# Mutating a minibinder against a Steinernema SCP domain protein

An exposed phenylalanine at the end of a strand is the landmark of this site on the target, an SCP domain-containing protein from Steinernema. A 63-residue minibinder meets it with a helix and a strand.

Target: MHSLVLFAGLFVVVSSQGTQCPTTGGLTPADRDALVDAHNKLRSSNARGLEQDGPDGGNAPTASNMYQLSYSCDLEAIAQSWAENCQFEHSPQESRNAGENIYATFPVQNSNSPALDAPTSWWSELAEKGVGQYSSDYTMTPDVFNAGTGHYTQMAWGATTEFGCGIAQCTEPDSMTFVVCNYRIQGNMMGDPIYQIGDPCSQDSDCTTYAGSTCNTTSSLCIQH

Starting binder: MEILVKKIDLEKLGLKVNNSQAREMMKELLEIYKDILGAKSIDDVRVLFNEYKQTFYIYRILK

Computed backbone of the complex, before any changes:
């Protein structure tokens, strides 16, 4: 989105696009693009019924109203600030007001590759532990969470539309690389659907969670504008 | 390149740990597997913990 701001006869063009963020010392524009691509590839595959649900079962149900994620520099700033504290814990809920996935690997690495490994690790919970056997209608419940799929369910949360991540190469208190991703709308809300079971979108009118949504018919993801 | 050399599922052992406990265990596992694998540097081994699966993953880094 480009905005024109006029000040005393001076024209200023302000652009806020997905991969460019003011946060320093963390992720690069290429890292952000890769994170967006990783999330949306997985959400699309899930919506189209291509992801294995548990070690012994069939695939997770298809999704209606699975939204494409956009990158948020505001969420990145929150995640980066927490990552820089170098504590392998979730941030306080009040400070982030968002969903959160964390990932730490020991020892610290001299690269951002752990940020790109994290989505694969989080999503692997679906195939390894399963969701449907604990909640056949894909409602988020304590049984689903306690089965060990909470990173997956946040990544697959149908109504989530944006996320941002931070990364810290920590030397104190421990030598680790720490990755934090924050998600809006926050997922893993007990009693709410992880995603709506239904046919993947094939036209804009199939996208009903947010007004004015369109359907990317190639990915079967809904897009909020 | 990395190779998974060990997966330790705490739930199968009847155990559950919080992230503080897991952090201390990851440091120990890193040193133990550096020695077991004959690695020359701690940077040749990597340990990951998934707190929801309650599982440690130990990797050997090659190169």
């Amino acid at each position: 989105m480009h905005s024109l701001v006029l000040f005393a006869g001076l024209f200023v063009v302000v652009s806020s696009q997905g991969t460019q963020c003011p946060t320093t010392g963390g992720l690069t524009p290429a890292d952000r693009d890769a994170l967006v691509d990783a999330h949306n590839k997985l959400r699309s595959s899930n919506a189209r019924g291509l992801e294995q649900d548990g070690p012994d079962g069939g695939n997770a149900p298809t999704a209606s109203n699975m939204y494409q994620l956009s990158y948020s520099c505001d969420l990145e700033a929150i995640a980066q600030s927490w990552a820089e504290n170098c504590q392998f814990e979730h941030s306080p809920q009040e400070s982030r007001n968002a969903g959160e996935n964390i990932y730490a690997t020991f020892p610290v690495q001299n690269s951002n590759s752990p940020a790109l490994d994290a989505p694969t690790s989080w999503w692997s919970e679906l195939a390894e532990k399963g969701v449907g056997q604990y909640s056949s209608d894909y409602t988020m419940t304590p049984d689903v969470f306690n089965a060990g799929t909470g990173h997956y369910t946040q990544m697959a949360w149908g109504a989530t539309t944006e996320f941002g991540c931070g990364i810290a190469q920590c030397t104190e208190p421990d030598s680790m690389t720490f990755v934090v991703c924050n998600y809006r709308i926050q997922g893993n809300m007990m009693g709410d659907p992880i995603y709506q079971i239904g046919d993947p979108c094939s036209q804009d009118s199939d996208c009903t969670t947010y007004a004015g949504s369109t359907c990317n018919t190639t990915s079967s993801l809904c897009i909020q504008h | 390149m990395e190779i998974l050399v060990k997966k330790i599922d705490l739930e199968k052992l009847g155990l559950k740990v919080n992230n503080s406990q897991a952090r201390e265990m990851m440091k120990e596992l890193l040193e133990i597997y550096k020695d077991i694998l004959g690695a020359k540097s701690i940077d040749d081994v990597r340990v990951l913990f998934n707190e929801y699966k309650q599982t440690f993953y130990i990797y050997r880094i090659l190169k």

That phenylalanine is F106. The binder's first helix lies across target F88, F106 and D174, its second strand pairs with the backbone around F106, and the following loop reaches target E125, E128, K129 and H151. Throughout, residues numbered above 63 are the target's, and the rest are the binder's. All structures and outcomes here are computed rather than measured, so real binding may differ.

## N to L at position 19

In the first helix, N19 rests on target F88 and hydrogen bonds to its backbone. With leucine, predicted affinity increases, and this variant becomes the reference, the best design so far and the basis for further mutations. L19 gives up the hydrogen bond but lies against both F88 and E89. Nonpolar cover for the ring is probably worth more than that bond.

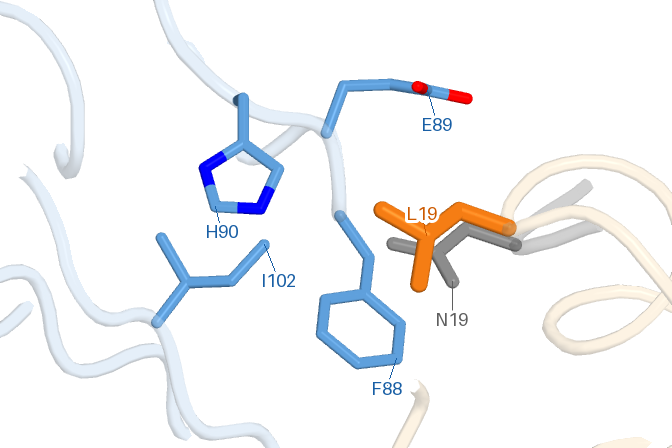
N to L at position 19 beside target F88, E89 and H90, with the old side chain gray, the new one orange and target residues blue. These views use one predicted model apiece and draw its polar contacts as dashes; the description keeps to bonds found in a majority of the models.

## R to L at position 23, K to L at position 53

Helix residue R23 touches target F106 and forms a salt bridge with D174; loop residue K53 bridges to E128 and hydrogen bonds to S124. Predicted recognition is poorer in this variant, so the reference stands. The leucines keep similar neighbors without those polar bonds, and binder M26 and F49 leave F88. Either mutation could be responsible.

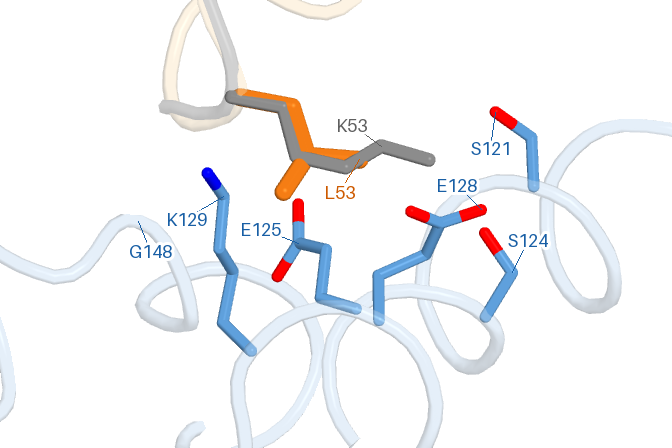
K to L at position 53, near target S124, E125, E128 and K129.

## V to I at position 47

V47, in the second strand, makes a backbone hydrogen bond with target F106. Computed affinity is diminished with isoleucine, and valine stays. The backbone bond survives, so the contacts do not explain the loss.

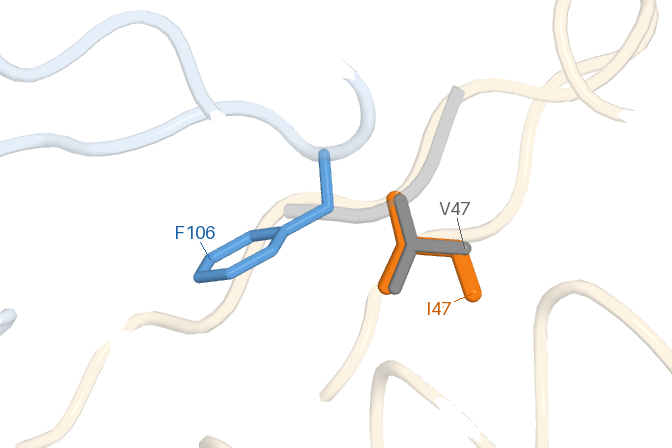
V to I at position 47, beside target F106.

## L to Y at position 19

L19 sits against target F88 and E89. Tyrosine neither helps nor hurts modelled binding, so leucine is kept. The ring additionally reaches H90 and I102, while binder R23 loses its packing against D174. A wider footprint apparently adds little once F88 is covered.

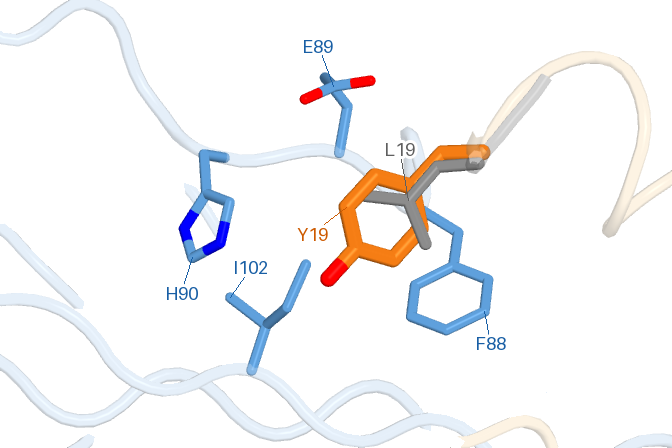
L to Y at position 19, among target F88, E89, H90 and I102.

## L to T at position 48, T to I at position 55

L48 lies on target Y103 and T105, while T55, in the third strand, has no steady contact. Predicted affinity goes up, and both mutations enter the reference. T48 keeps the same partners, I55 grazes E128, and binder N50 gains hydrogen bonds to S121. Threonine's branched side chain may suit the paired strand, though neither mutation can be credited alone.

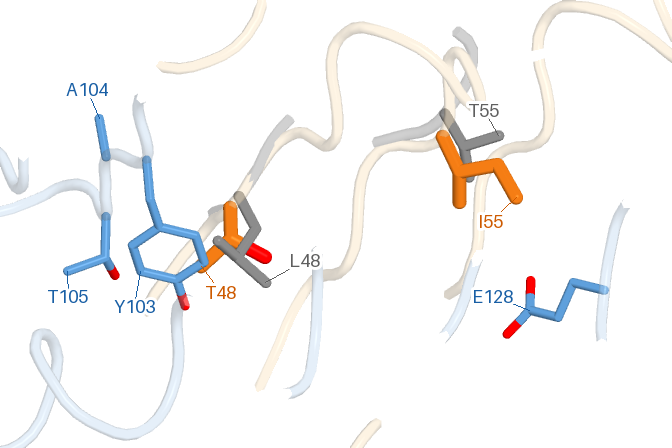
L to T at position 48 and T to I at position 55, with target Y103, T105 and E128.

## E to I at position 11, K to M at position 53

Both loop residues form salt bridges, E11 with target K129 and K53 with E128. The mutations leave the predicted hold tighter, and both are carried forward. I11 has no steady contact, but binder D9 takes over the bridge to K129. M53 lies along E125, E128 and K129, plausibly favoring their aliphatic stems. The gain belongs to the pair.

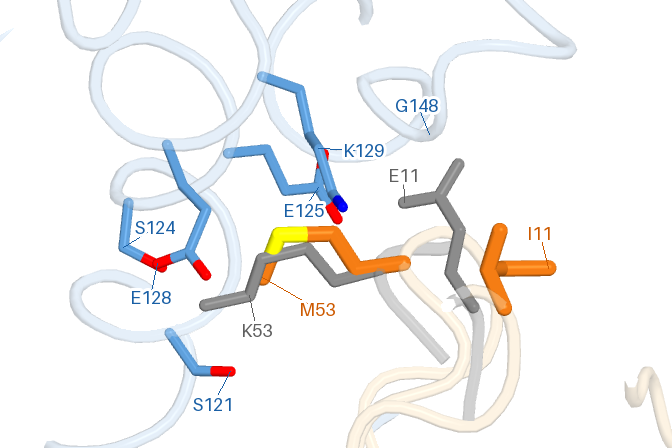
E to I at position 11 and K to M at position 53, with target E125, E128 and K129.

## A to V at position 39

A39 sits in a loop without steady target contact. Predicted affinity is maintained, and the reference keeps alanine. Valine finds no partner either, which probably explains the indifference.

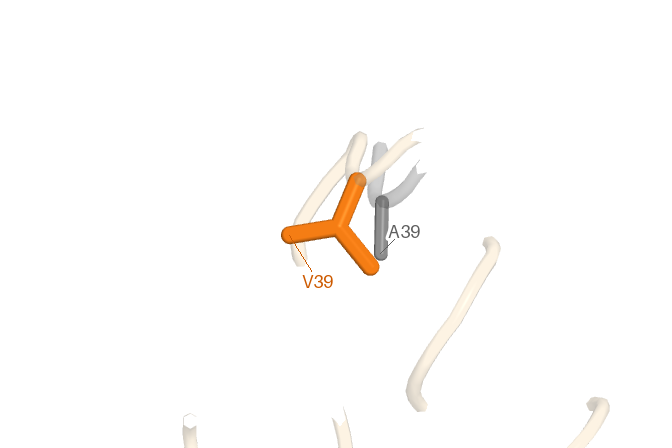
A to V at position 39, with no target residue near enough to draw.

## L to D at position 19, T to L at position 48

L19 covers target F88 and E89, and T48 touches Y103 and T105. Predicted recognition is far poorer, and the variant is dropped. It cannot be placed confidently on the target. Since earlier references accommodate L48, suspicion falls on aspartate, which would put negative charge beside an aromatic ring and a glutamate.

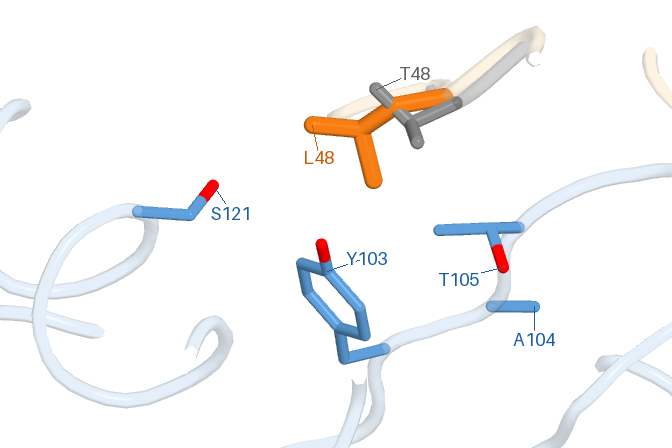
T to L at position 48, near target Y103, A104 and T105.

## R to H at position 23, E to N at position 51

R23 spans target F88 and F106 and bridges to D174; E51 hydrogen bonds to H90 and touches H151. Computed affinity is greatly diminished, so neither mutation is kept. H23 hydrogen bonds to D174 and N51 to H151, but binder positions 23, 26 and 49 all lose F88. Uncovering that ring and losing the salt bridge may both contribute.

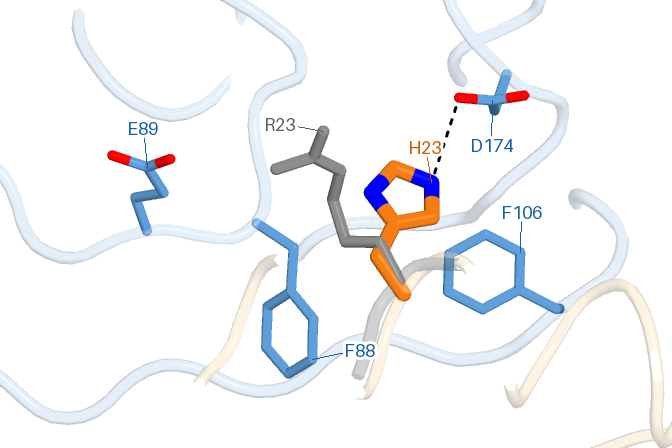
R to H at position 23, among target F88, F106 and D174.

## K to Y at position 16, N to D at position 50

Loop residue K16 has no steady contact, while strand residue N50 hydrogen bonds to target E125. Together the mutations neither help nor hurt predicted binding, and the reference stands. Y16 finds no partner, and D50 touches E125 despite their like charges. The contacts do not explain why that repulsion is tolerated.

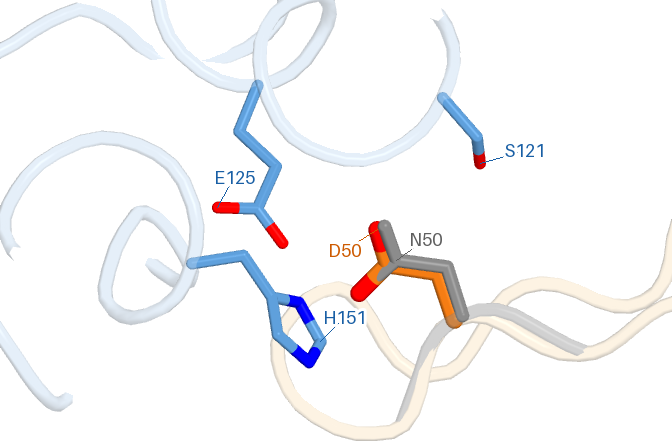
N to D at position 50, near target S121, E125 and H151.

## L to V at position 30

L30, further along the first helix, rests on target F106 and P107. Expected affinity is flat, and leucine remains. Valine reaches both partners and binder I42 settles against P107, perhaps compensating for the shorter side chain.

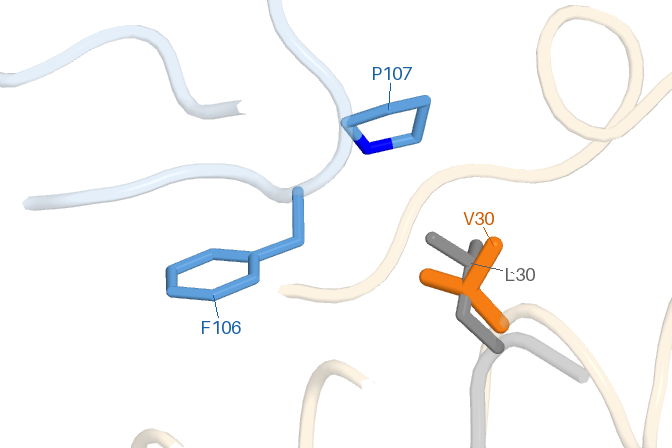
L to V at position 30, beside target F106 and P107.

## R to F at position 23, M to F at position 26

R23 and M26 both contact target F88 and F106, and R23 also pairs with D174. The mutations leave the modelled hold far looser and are discarded. F26 still touches both rings, but F23 touches only D174, without a salt bridge. Lost charge pairing or crowding by two rigid rings could account for it.

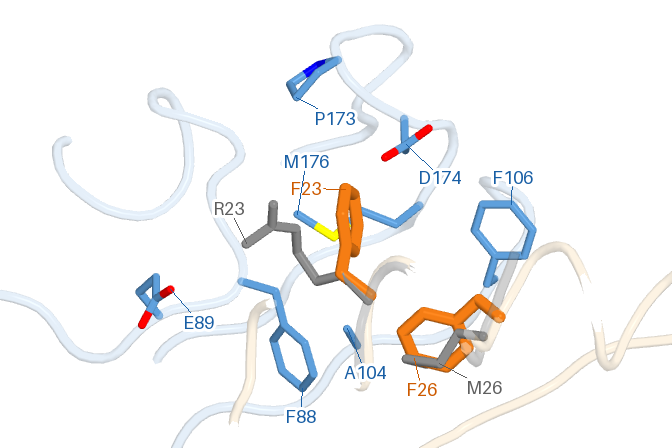
R to F at position 23 and M to F at position 26, with target F88, F106 and D174.

## K to R at position 7

K7, in the first strand, forms a salt bridge with target E128. Predicted affinity is maintained, and lysine stays. Arginine makes the same bridge, suggesting that charge matters more than shape here.

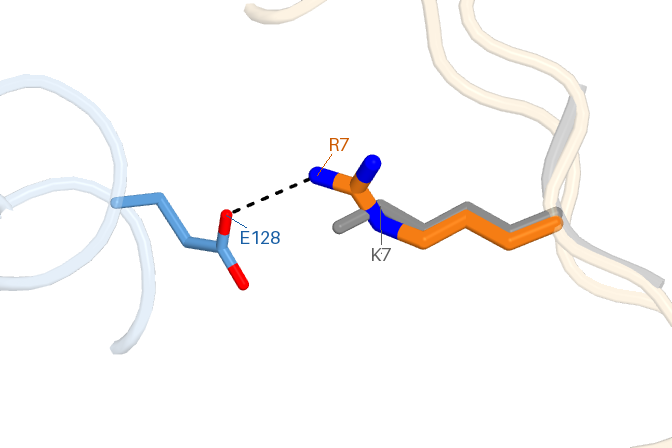
K to R at position 7, beside target E128.

## M to R at position 26, N to D at position 50

M26 lies against target F88 and F106, and N50 hydrogen bonds to E125. Recognition is predicted to be far poorer, leaving the reference unchanged. R26 keeps only F106, binder R23 and K27 lose that ring, and D50 again sits by E125. The earlier tolerance of D50 points toward the arginine.

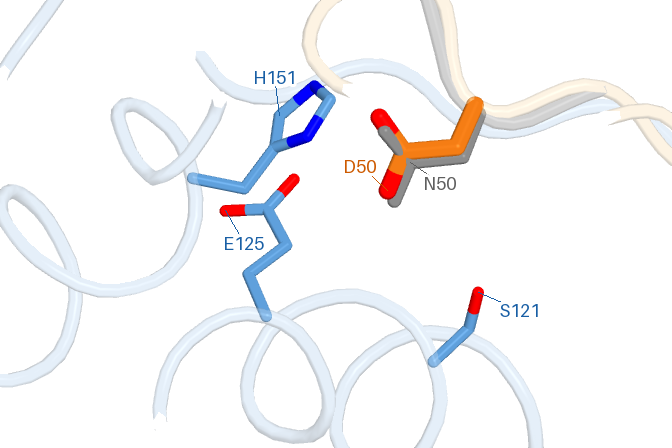
N to D at position 50, with target S121, E125 and H151.

## L to S at position 19, M to Y at position 26

L19 and M26 share target F88, with L19 also on E89 and M26 on F106. Computed affinity is sharply diminished, and the pair is set aside. No reliable bound arrangement emerges. Serine may cover too little and tyrosine may be too bulky, but their effects cannot be separated.

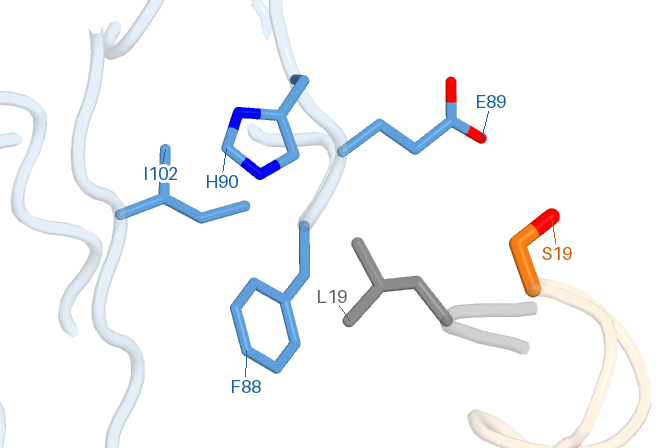
L to S at position 19, laid onto the reference's pose near target F88, E89 and H90.

## M to R at position 26

Here M26, which spans target F88 and F106, changes alone. Arginine badly hurts predicted binding, so methionine stays. R26 gains a salt bridge to D174 but loses F88, and binder R23 and K27 again leave F106. This mutation suffices for a large loss, probably because its charge disrupts nonpolar packing that one salt bridge cannot replace.

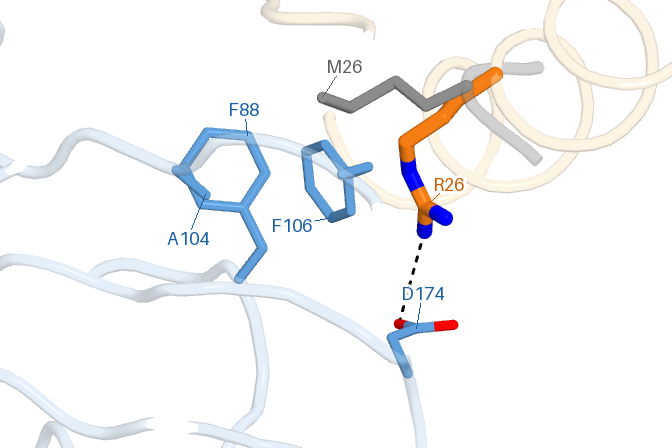
M to R at position 26, among target F88, F106 and D174.

## I to Y at position 42, Y to L at position 57

Loop residue I42 only brushes target P107, as Y57 in the third strand does E128. Predicted affinity goes steeply down, and neither mutation is kept. The binder's placement becomes uncertain. Such slight contacts do not explain the loss; the binder's own fold may be disturbed.

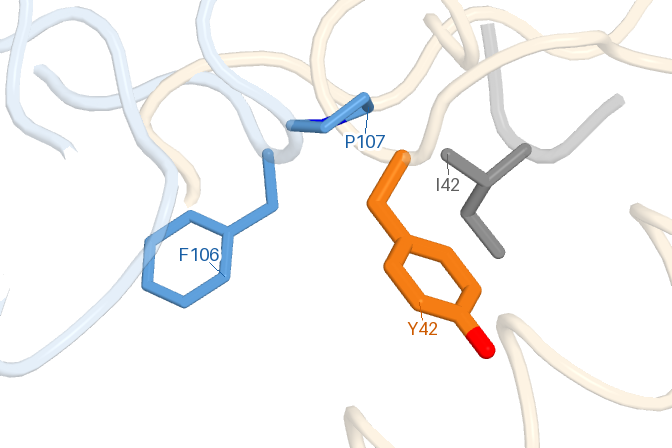
I to Y at position 42, laid onto the reference's pose near target F106 and P107.

## The final design and what the target wants

The best design combines N to L at position 19, L to T at 48, T to I at 55, E to I at 11 and K to M at 53. It is predicted to bind far better than the start, with a confidently modelled interface.

Final binder: MEILVKKIDLIKLGLKVNLSQAREMMKELLEIYKDILGAKSIDDVRVTFNEYMQIFYIYRILK

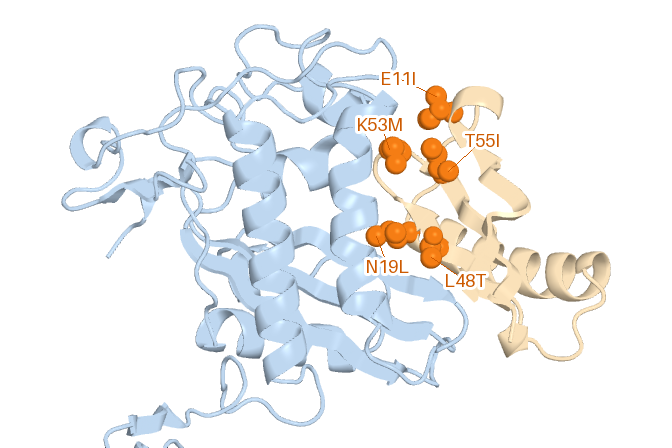
The final complex, with the target pale blue, the binder pale orange and side chains that differ from the start as orange spheres.

The predictions favor a helix that covers target F88 and F106: leucine or tyrosine at binder position 19, flexible, nonpolar methionine at 26, and leucine or valine at 30. Beside them, R23 and K27 lay their long stems on F106 and offer positive charge to D174.

Along the second strand, they favor valine over isoleucine at 47, with R46 and T48 against target Y103 and T105, and F49 on F88. In the following loop, E51 and Y52 engage H90 and H151, Y52 also reaches F145, and M53 lies along the charged target helix. A basic residue at 7 and aspartate at 9 pair with that helix's E128 and K129.

The clearest thing to avoid, by prediction, is arginine at 26. Paired mutations also argue, less directly, against small polar residues at 19, aromatic residues at 26, replacing R23, and changing I42 and Y57 together.